Researcher: The target is the ElaA protein from Pseudoalteromonas.

Target sequence: MQWQCKKFLELDVSTLFTLMKARVDVFVVEQACPYPELDEVDRALDTHHIYATVDGRIAAYARVYTQTAECIAIGRVLVTEPYRGKGLAATLMEKSIEVARGYGSGTSIKLSAQAYLRSFYAQQGFTCVGEPYLEDGIEHQDMILTCEAM

Starting minibinder: REIDFQPLTVIEEDGKYYVRLGIKRFEVSKEEYEIVKRLKETNDSERLLEVYNKYVDKIPFNR

Co-folded model of the target and the binder:
């Protein structure tokens, strides 16, 4: 299993296609959720694409990007079906947090968790902020990891 | 509490048994269904966390 972290301009077109296809296959097709999955965050110059490959196939993916001057976001967190049940989601989050911390000291890391995953992100050190809300019919909870929590 | 197990539930439907985590359910054996059901009834937090993590690891994750 080989881990990579690349900015948009560091990705070749074949790799970019493979990453975006994996996201569409999981979030739109598997989860049966029609959504414009790709957005401008994907090609923002400071966005990092973090992914694991096995024989050219995507096993895991997340993106890390500047949301505000004080806040770095982690999103599009996925593990593809053949690689589930192997602890890969926790590894992906550890690597994504490390990348997010590279953006600068004193920044917070934020994510919009589906509420049923709250305990998973809590084990990674995230804490809840604000009230739960509905997005696409699914309850969500914003969660934050401060630079001092590590 | 930072850790809770409310999203982890069990379902019996049409002669089949499931463990549900939030919006995703997984068909399981009757034996596994009864184990998880008993853990929920007795509020065995340590074993419930293990089951929770097992099923979290089986989902595609978070947009």
């Amino acid at each position: 299993m080989q881990w990579q972290c690349k900015k948009f301009l560091e990705l070749d077109v074949s790799t970019l296609f493979t990453l975006m296809k994996a996201r569409v296959d999981v979030f739109v097709v598997e989860q049966a959720c029609p959504y414009p999955e790709l957005d401008e965050v994907d090609r923002a110059l400071d966005t990092h694409h973090i992914y694991a490959t096995v024989d050219g196939r995507i096993a895991a993916y997340a993106r890390v990007y500047t949301q505000t001057a004080e806040c770095i976001a982690i999103g599009r967190v996925l593990v593809t079906e053949p690689y589930r049940g192997k602890g890969l989601a926790a590894t992906l989050m550890e690597k994504s947090i490390e990348v997010a911390r590279g953006y600068g000291s004193g920044t917070s890391i934020k994510l919009s968790a589906q509420a049923y995953l709250r305990s998973f992100y809590a084990q990674q050190g995230f804490t809840c902020v604000g009230e739960p809300y509905l997005e696409d019919g699914i309850e969500h909870q914003d969660m934050i990891l401060t630079c001092e929590a590590m | 509490r930072e850790i809770d197990f409310q999203p982890l539930t069990v379902i019996e439907e049409d002669g089949k048994y499931y463990v549900r985590l939030g919006i995703k359910r997984f068909e399981v054996s009757k034996e596994e269904y009864e184990i998880v059901k008993r853990l929920k009834e007795t509020n065995d937090s340590e074993r419930l966390l293990e089951v929770y993590n097992k099923y979290v690891d089986k989902i595609p994750f978070n947009r």

Modeller: Every structure and binding outcome here is predicted, not measured.

Researcher: Characterise the effect of D4N, L21F and F61Y on binding.

Modeller: Predicted binding suffers badly, with no reliable pose. Binder Asp4 gives up the charge that pairs with target Arg118, and Leu21 grows beside target Tyr116. Binder Phe61 gains a hydroxyl that may suit its greasy pocket poorly: target Val77, Ala89, Leu117 and Phe120.

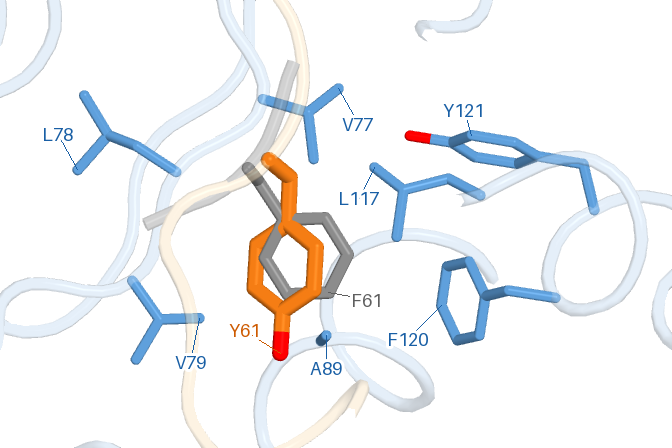
F61Y near target Val77, Ala89, Leu117 and Phe120, with the old side chain gray, the new orange and target residues blue. Here and below, any dashes link polar atoms that lie close in one sampled model; the text counts only contacts that most of the models share.

Researcher: Do I23A, Y52Q and N53H sacrifice binding strength?

Modeller: Yes, a great deal in the prediction, and the pose is uncertain. Binder Tyr52, on the second helix, packs against target Ser119 and Phe120 and hydrogen-bonds to the backbone of Tyr116 and Phe120. Glutamine probably cannot do both. Binder Asn53's bond to target Gln123 is also at risk, while Ile23 only grazes the target.

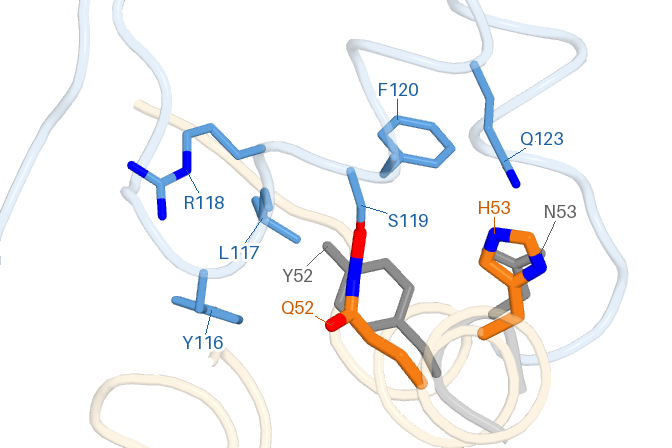
Y52Q and N53H near target Tyr116, Ser119, Phe120 and Gln123.

Researcher: L21F, G22A and F61V: keep or toss?

Modeller: Toss; predicted binding worsens, without a dependable pose. Valine may be too small for binder Phe61's pocket, though the replacements beside target Tyr116 could also contribute.

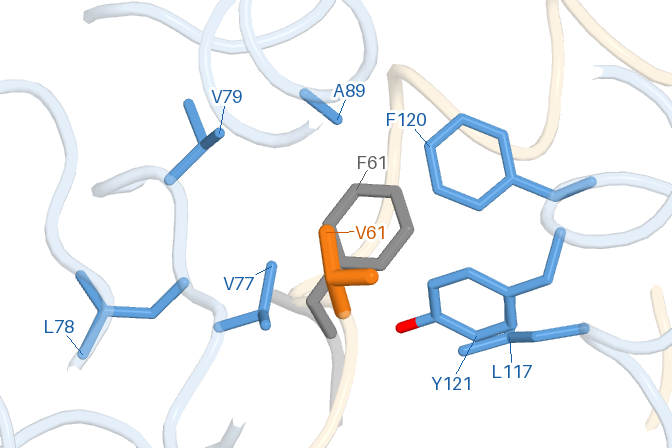
F61V near target Val77, Leu117 and Phe120.

Researcher: Would the L21S, Y52H, D57P mutant bind weaker than the best design so far, or stronger?

Modeller: Much weaker, most likely, with no trustworthy pose. Binder Asp57 hydrogen-bonds to the target backbone from Gly85 to Gly87. Proline lacks both its carboxylate and its backbone NH, and can distort helices. The binder's original packing against target Tyr116 and Phe120 is altered too.

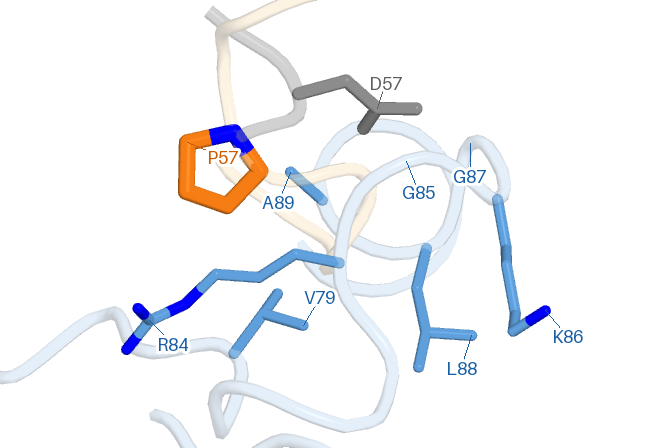
D57P, laid onto the earlier pose, near target Gly85, Lys86 and Gly87.

Researcher: What is the effect of D4R and N62L?

Modeller: Predicted binding falls sharply, and the placement is unreliable. Binder Arg4 would face target Arg118 with a like charge. In the binder's tail, leucine cannot make Asn62's side-chain hydrogen bonds to the backbone of target Ser112 and Gln114.

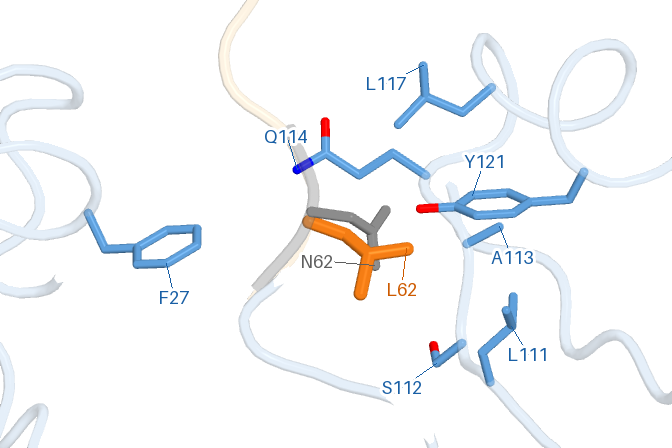
N62L near target Ser112, Gln114, Leu117 and Tyr121.

Researcher: Do Q6S, K58L and N62Q cost binding strength?

Modeller: No, predicted strength improves greatly, and all three carry forward. Binder Gln62 keeps asparagine's hydrogen bonds, adds one to target Tyr121, and gains packing on Ala113 and Gln114, although binder Arg63 loses a backbone bond to target Arg76. The longer amide is the likeliest cause, since binder position 6 makes no steady contact and 58 only brushes the target, but it is not tested alone.

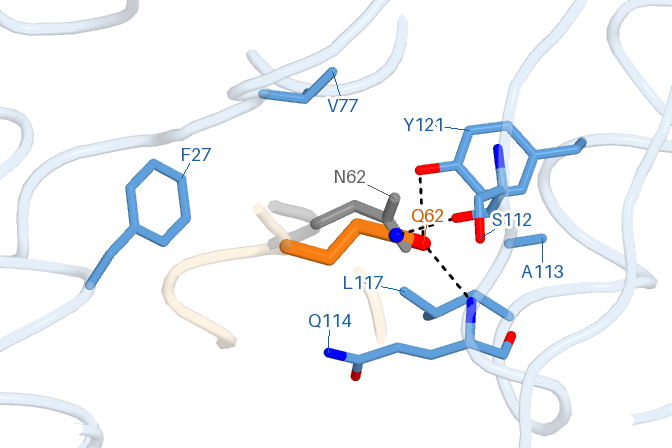
N62Q near target Ser112, Ala113, Gln114 and Tyr121.

Researcher: R1S, Y52F and L58F: keep or toss?

Modeller: Toss; modelled binding worsens greatly. Binder Phe52 still packs on target Ser119 and Phe120 but lacks the hydroxyl that bonds to the backbone. Binder Phe58 now presses on target Arg84 and Gly85, and the pose shifts, breaking backbone bonds from binder Asp57 and Pro60. Either ring replacement could be responsible; position 1 makes no steady contact.

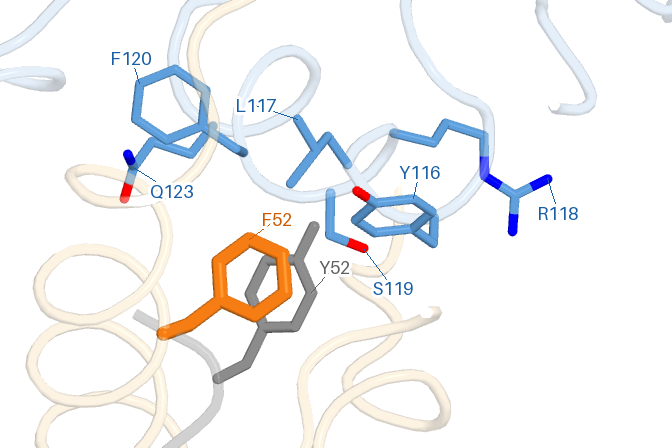
Y52F near target Tyr116, Ser119 and Phe120.

Researcher: Would L21F with Y52T bind weaker or stronger?

Modeller: Far weaker, by prediction, and no pose is convincing. Threonine offers a hydroxyl but probably cannot reach as binder Tyr52 does. The larger ring at binder position 21 may contribute.

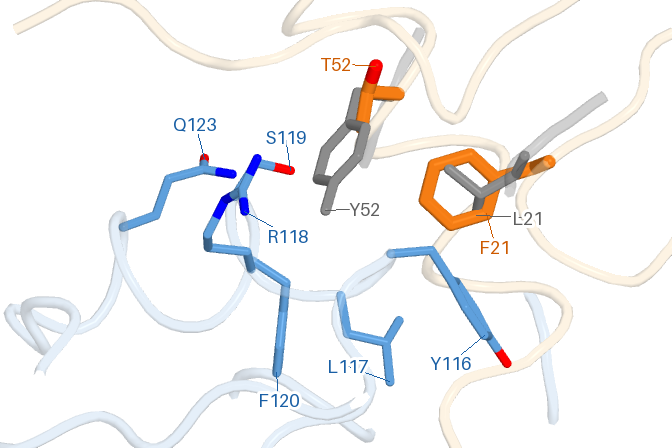
Y52T and L21F near target Tyr116, Ser119 and Phe120.

Researcher: Characterise the effect of I3N, L21F and Y52H.

Modeller: Predicted binding suffers heavily. Binder His52 retains packing but loses tyrosine's hydrogen bonds, and Asn3 hardly meets target Ser119, where isoleucine packs. Binder Phe21 reaches target Tyr116 and Leu117, but Ile23 loses Tyr116. New bonds from the binder's N-terminus apparently do not compensate.

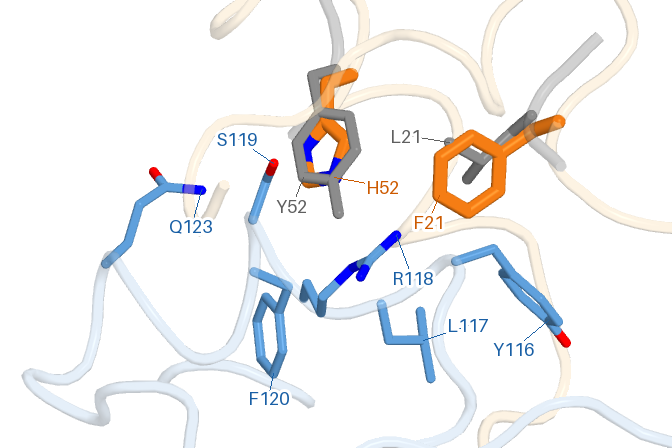
Y52H and L21F near target Tyr116, Leu117, Ser119 and Phe120.

Researcher: Do L58E, I59G and F61Y sacrifice strength?

Modeller: Yes, severely in the model, leaving no credible pose. Glycine removes binder Ile59's packing on target Tyr116 and Leu117 and may loosen the tail. Binder Tyr61 again brings a polar group to a hydrophobic site, while position 58 is peripheral.

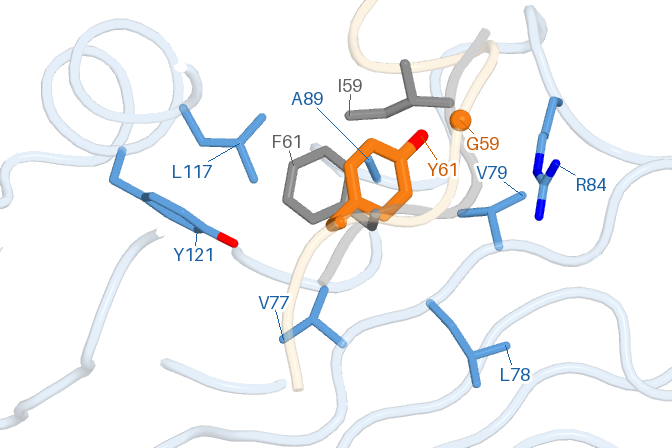
F61Y and I59G near target Val77, Arg84, Ala89 and Leu117.

Researcher: L21V, P60V and F61I: keep or toss?

Modeller: Toss; predicted binding is much worse. Binder Val21 still contacts target Tyr116, but the tail rearranges. Binder Val60 loses proline's backbone bond with target Val79 and moves onto Ala89 and Phe120, while binder Ile61 leaves that pocket for target Val26 and Phe27. Proline and phenylalanine may together hold the tail in register.

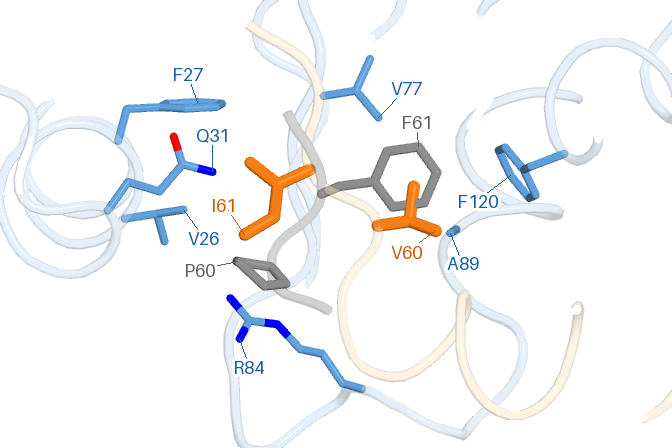
F61I and P60V near target Val26, Phe27, Ala89 and Phe120.

Researcher: Would the Y52L, L58T, R63Y mutant bind weaker or stronger?

Modeller: Much weaker, most likely, with the pose unresolved. Binder Arg63 forms a salt bridge with target Glu37 and packs on Phe27, Tyr35 and Arg76; tyrosine cannot supply the charge. Binder Leu52 also lacks tyrosine's hydroxyl, so the blame cannot be divided.

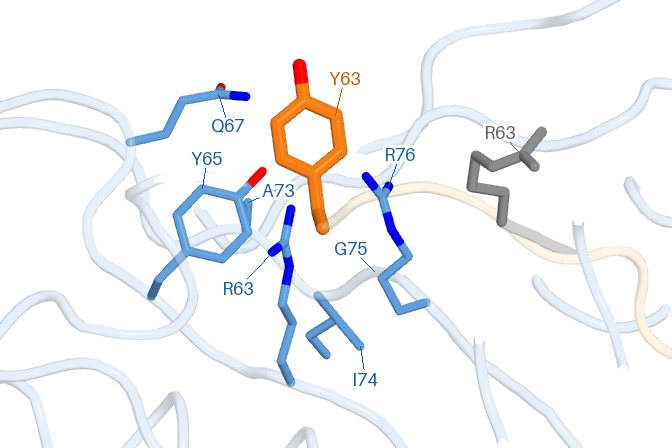
R63Y, laid onto the earlier pose, near target Tyr65, Gly75 and Arg76.

Researcher: How do K24R, D57Y and P60K affect binding?

Modeller: Predicted binding drops steeply, with no secure pose. Tyrosine removes binder Asp57's carboxylate from the target's Gly85 loop. Lysine replaces binder Pro60's rigid ring with a positive charge near target Arg84. Both seem costlier than the conservative replacement of binder Lys24, which only skims target Tyr116.

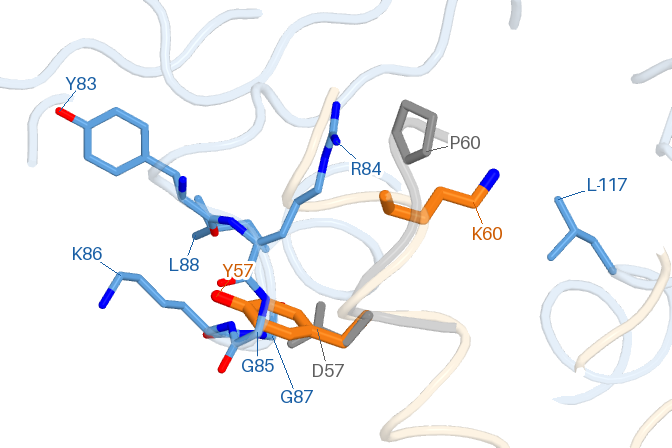
P60K and D57Y, laid onto the earlier pose, near target Arg84, Gly85 and Lys86.

Researcher: Do I23L and L49Q give up binding strength?

Modeller: Yes, predicted strength declines. Binder Leu23 trades target Tyr116 for Ile138. Binder Gln49 keeps packing on target Gln123 and bonds to Ser119, but binder Ile3 and Asp4 lose their hold on that serine. Binder Lys24 pairs with target Glu30, yet nears the like-charged Arg84. The losses appear to outweigh the gains.

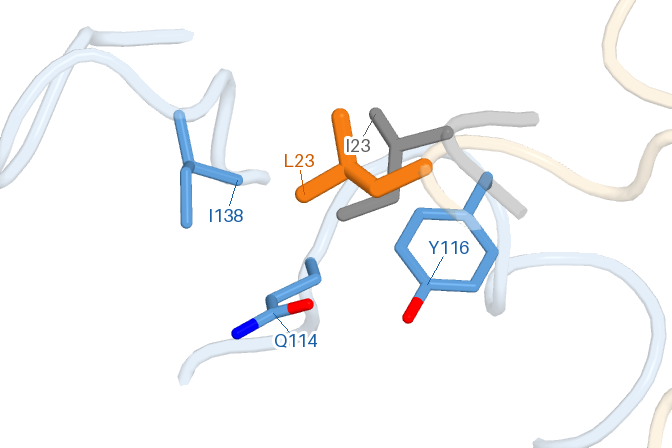
I23L near target Tyr116 and Ile138.

Researcher: D4Q, Q62F and R63E: keep or toss?

Modeller: Toss; computed binding worsens greatly. Binder Gln4 loses the salt bridge to target Arg118. Binder Phe62 abandons glutamine's side-chain bonds and takes over the pocket of Phe61, which moves toward target Val26 and Phe27. Binder Glu63 pairs with target Arg76 instead of Glu37, apparently too little to offset the slipped tail.

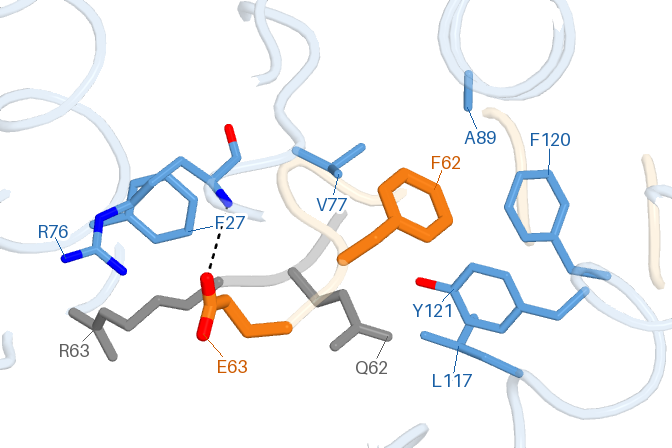
Q62F and R63E near target Arg76, Val77, Leu117 and Phe120.

Researcher: Would I3L with K24H bind weaker or stronger?

Modeller: Stronger, the prediction says, and both carry forward. Binder Leu3 packs on target Ser119 as isoleucine does. On the binder's third strand, His24 packs against and hydrogen-bonds to target Tyr116, which lysine only skims, though binder Ile59 loses that contact. The histidine plausibly explains the gain, but no mutant isolates it.

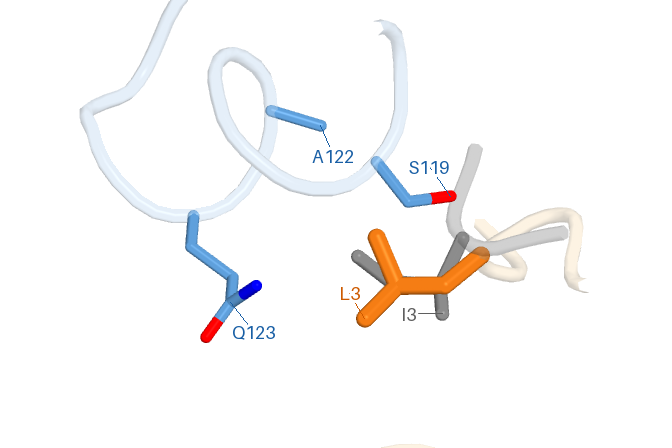
I3L near target Ser119, Ala122 and Gln123.

Researcher: Characterise the effect of L3H, F61S and R63M.

Modeller: Predicted binding suffers greatly. Binder His3 adds a bond to target Ser119, but Ser61 leaves the hydrophobic pocket for target Phe27 and Gln31. Binder Met63 loses the Glu37 salt bridge and touches the target only lightly. Losing those anchors probably dominates.

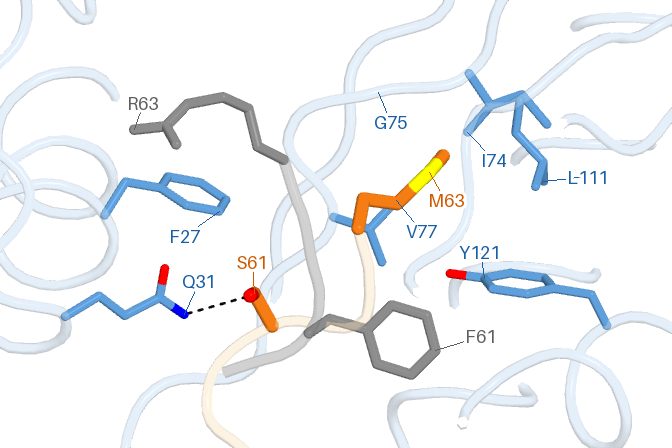
R63M and F61S, with the old binder laid onto the new pose, near target Phe27, Gln31 and Val77.

Researcher: Do R1Q, I59F and R63A sacrifice strength?

Modeller: Yes, by a wide predicted margin. Binder Phe59 loses isoleucine's packing on target Leu117 and backbone bond to Arg84. Binder Ala63 gives up arginine's polar contacts and settles against target Val77, Leu111 and Tyr121, suggesting another displaced tail. Binder Gln1 makes only glancing contact.

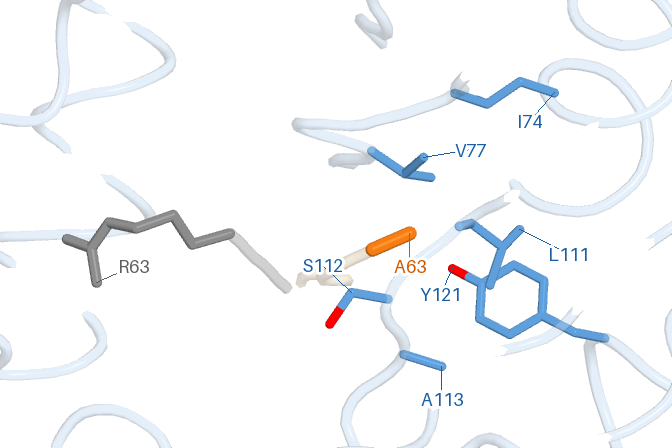
R63A, with the old binder laid onto the new pose, near target Val77, Leu111 and Tyr121.

Researcher: Which design is best overall?

Modeller: The one combining I3L, Q6S, K24H, K58L and N62Q. Its modelled interface is confident, and its predicted binding is far better than the start's.

Final sequence: RELDFSPLTVIEEDGKYYVRLGIHRFEVSKEEYEIVKRLKETNDSERLLEVYNKYVDLIPFQR

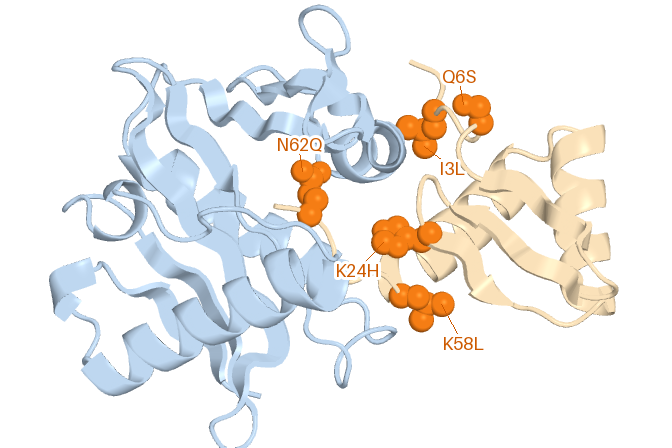
The final complex, with the target pale blue, the binder pale orange and side chains differing from the start as orange spheres.

Researcher: What does this target want from a binder?

Modeller: The predictions favor a tail held in register by binder Ile59 and Pro60. Binder Phe61 fills the hydrophobic pocket around target Val77 and Phe120, Gln62 extends an amide to target Ser112, Gln114 and Tyr121, and Arg63 supplies a positive charge for target Glu37.

Elsewhere, they favor binder Tyr52, with both ring and hydroxyl, and Asp57 against the target's Gly85 loop. Binder Asp4 complements target Arg118, an aliphatic residue at binder position 3 covers target Ser119, and binder Leu21, Ile23 and His24 surround target Tyr116.

Since replacements always come in groups, each preference is an inference. The predictions argue against replacing binder Tyr52 or Phe61, making position 62 hydrophobic, removing the charges at 4, 57 or 63, and accepting new contacts that displace the tail.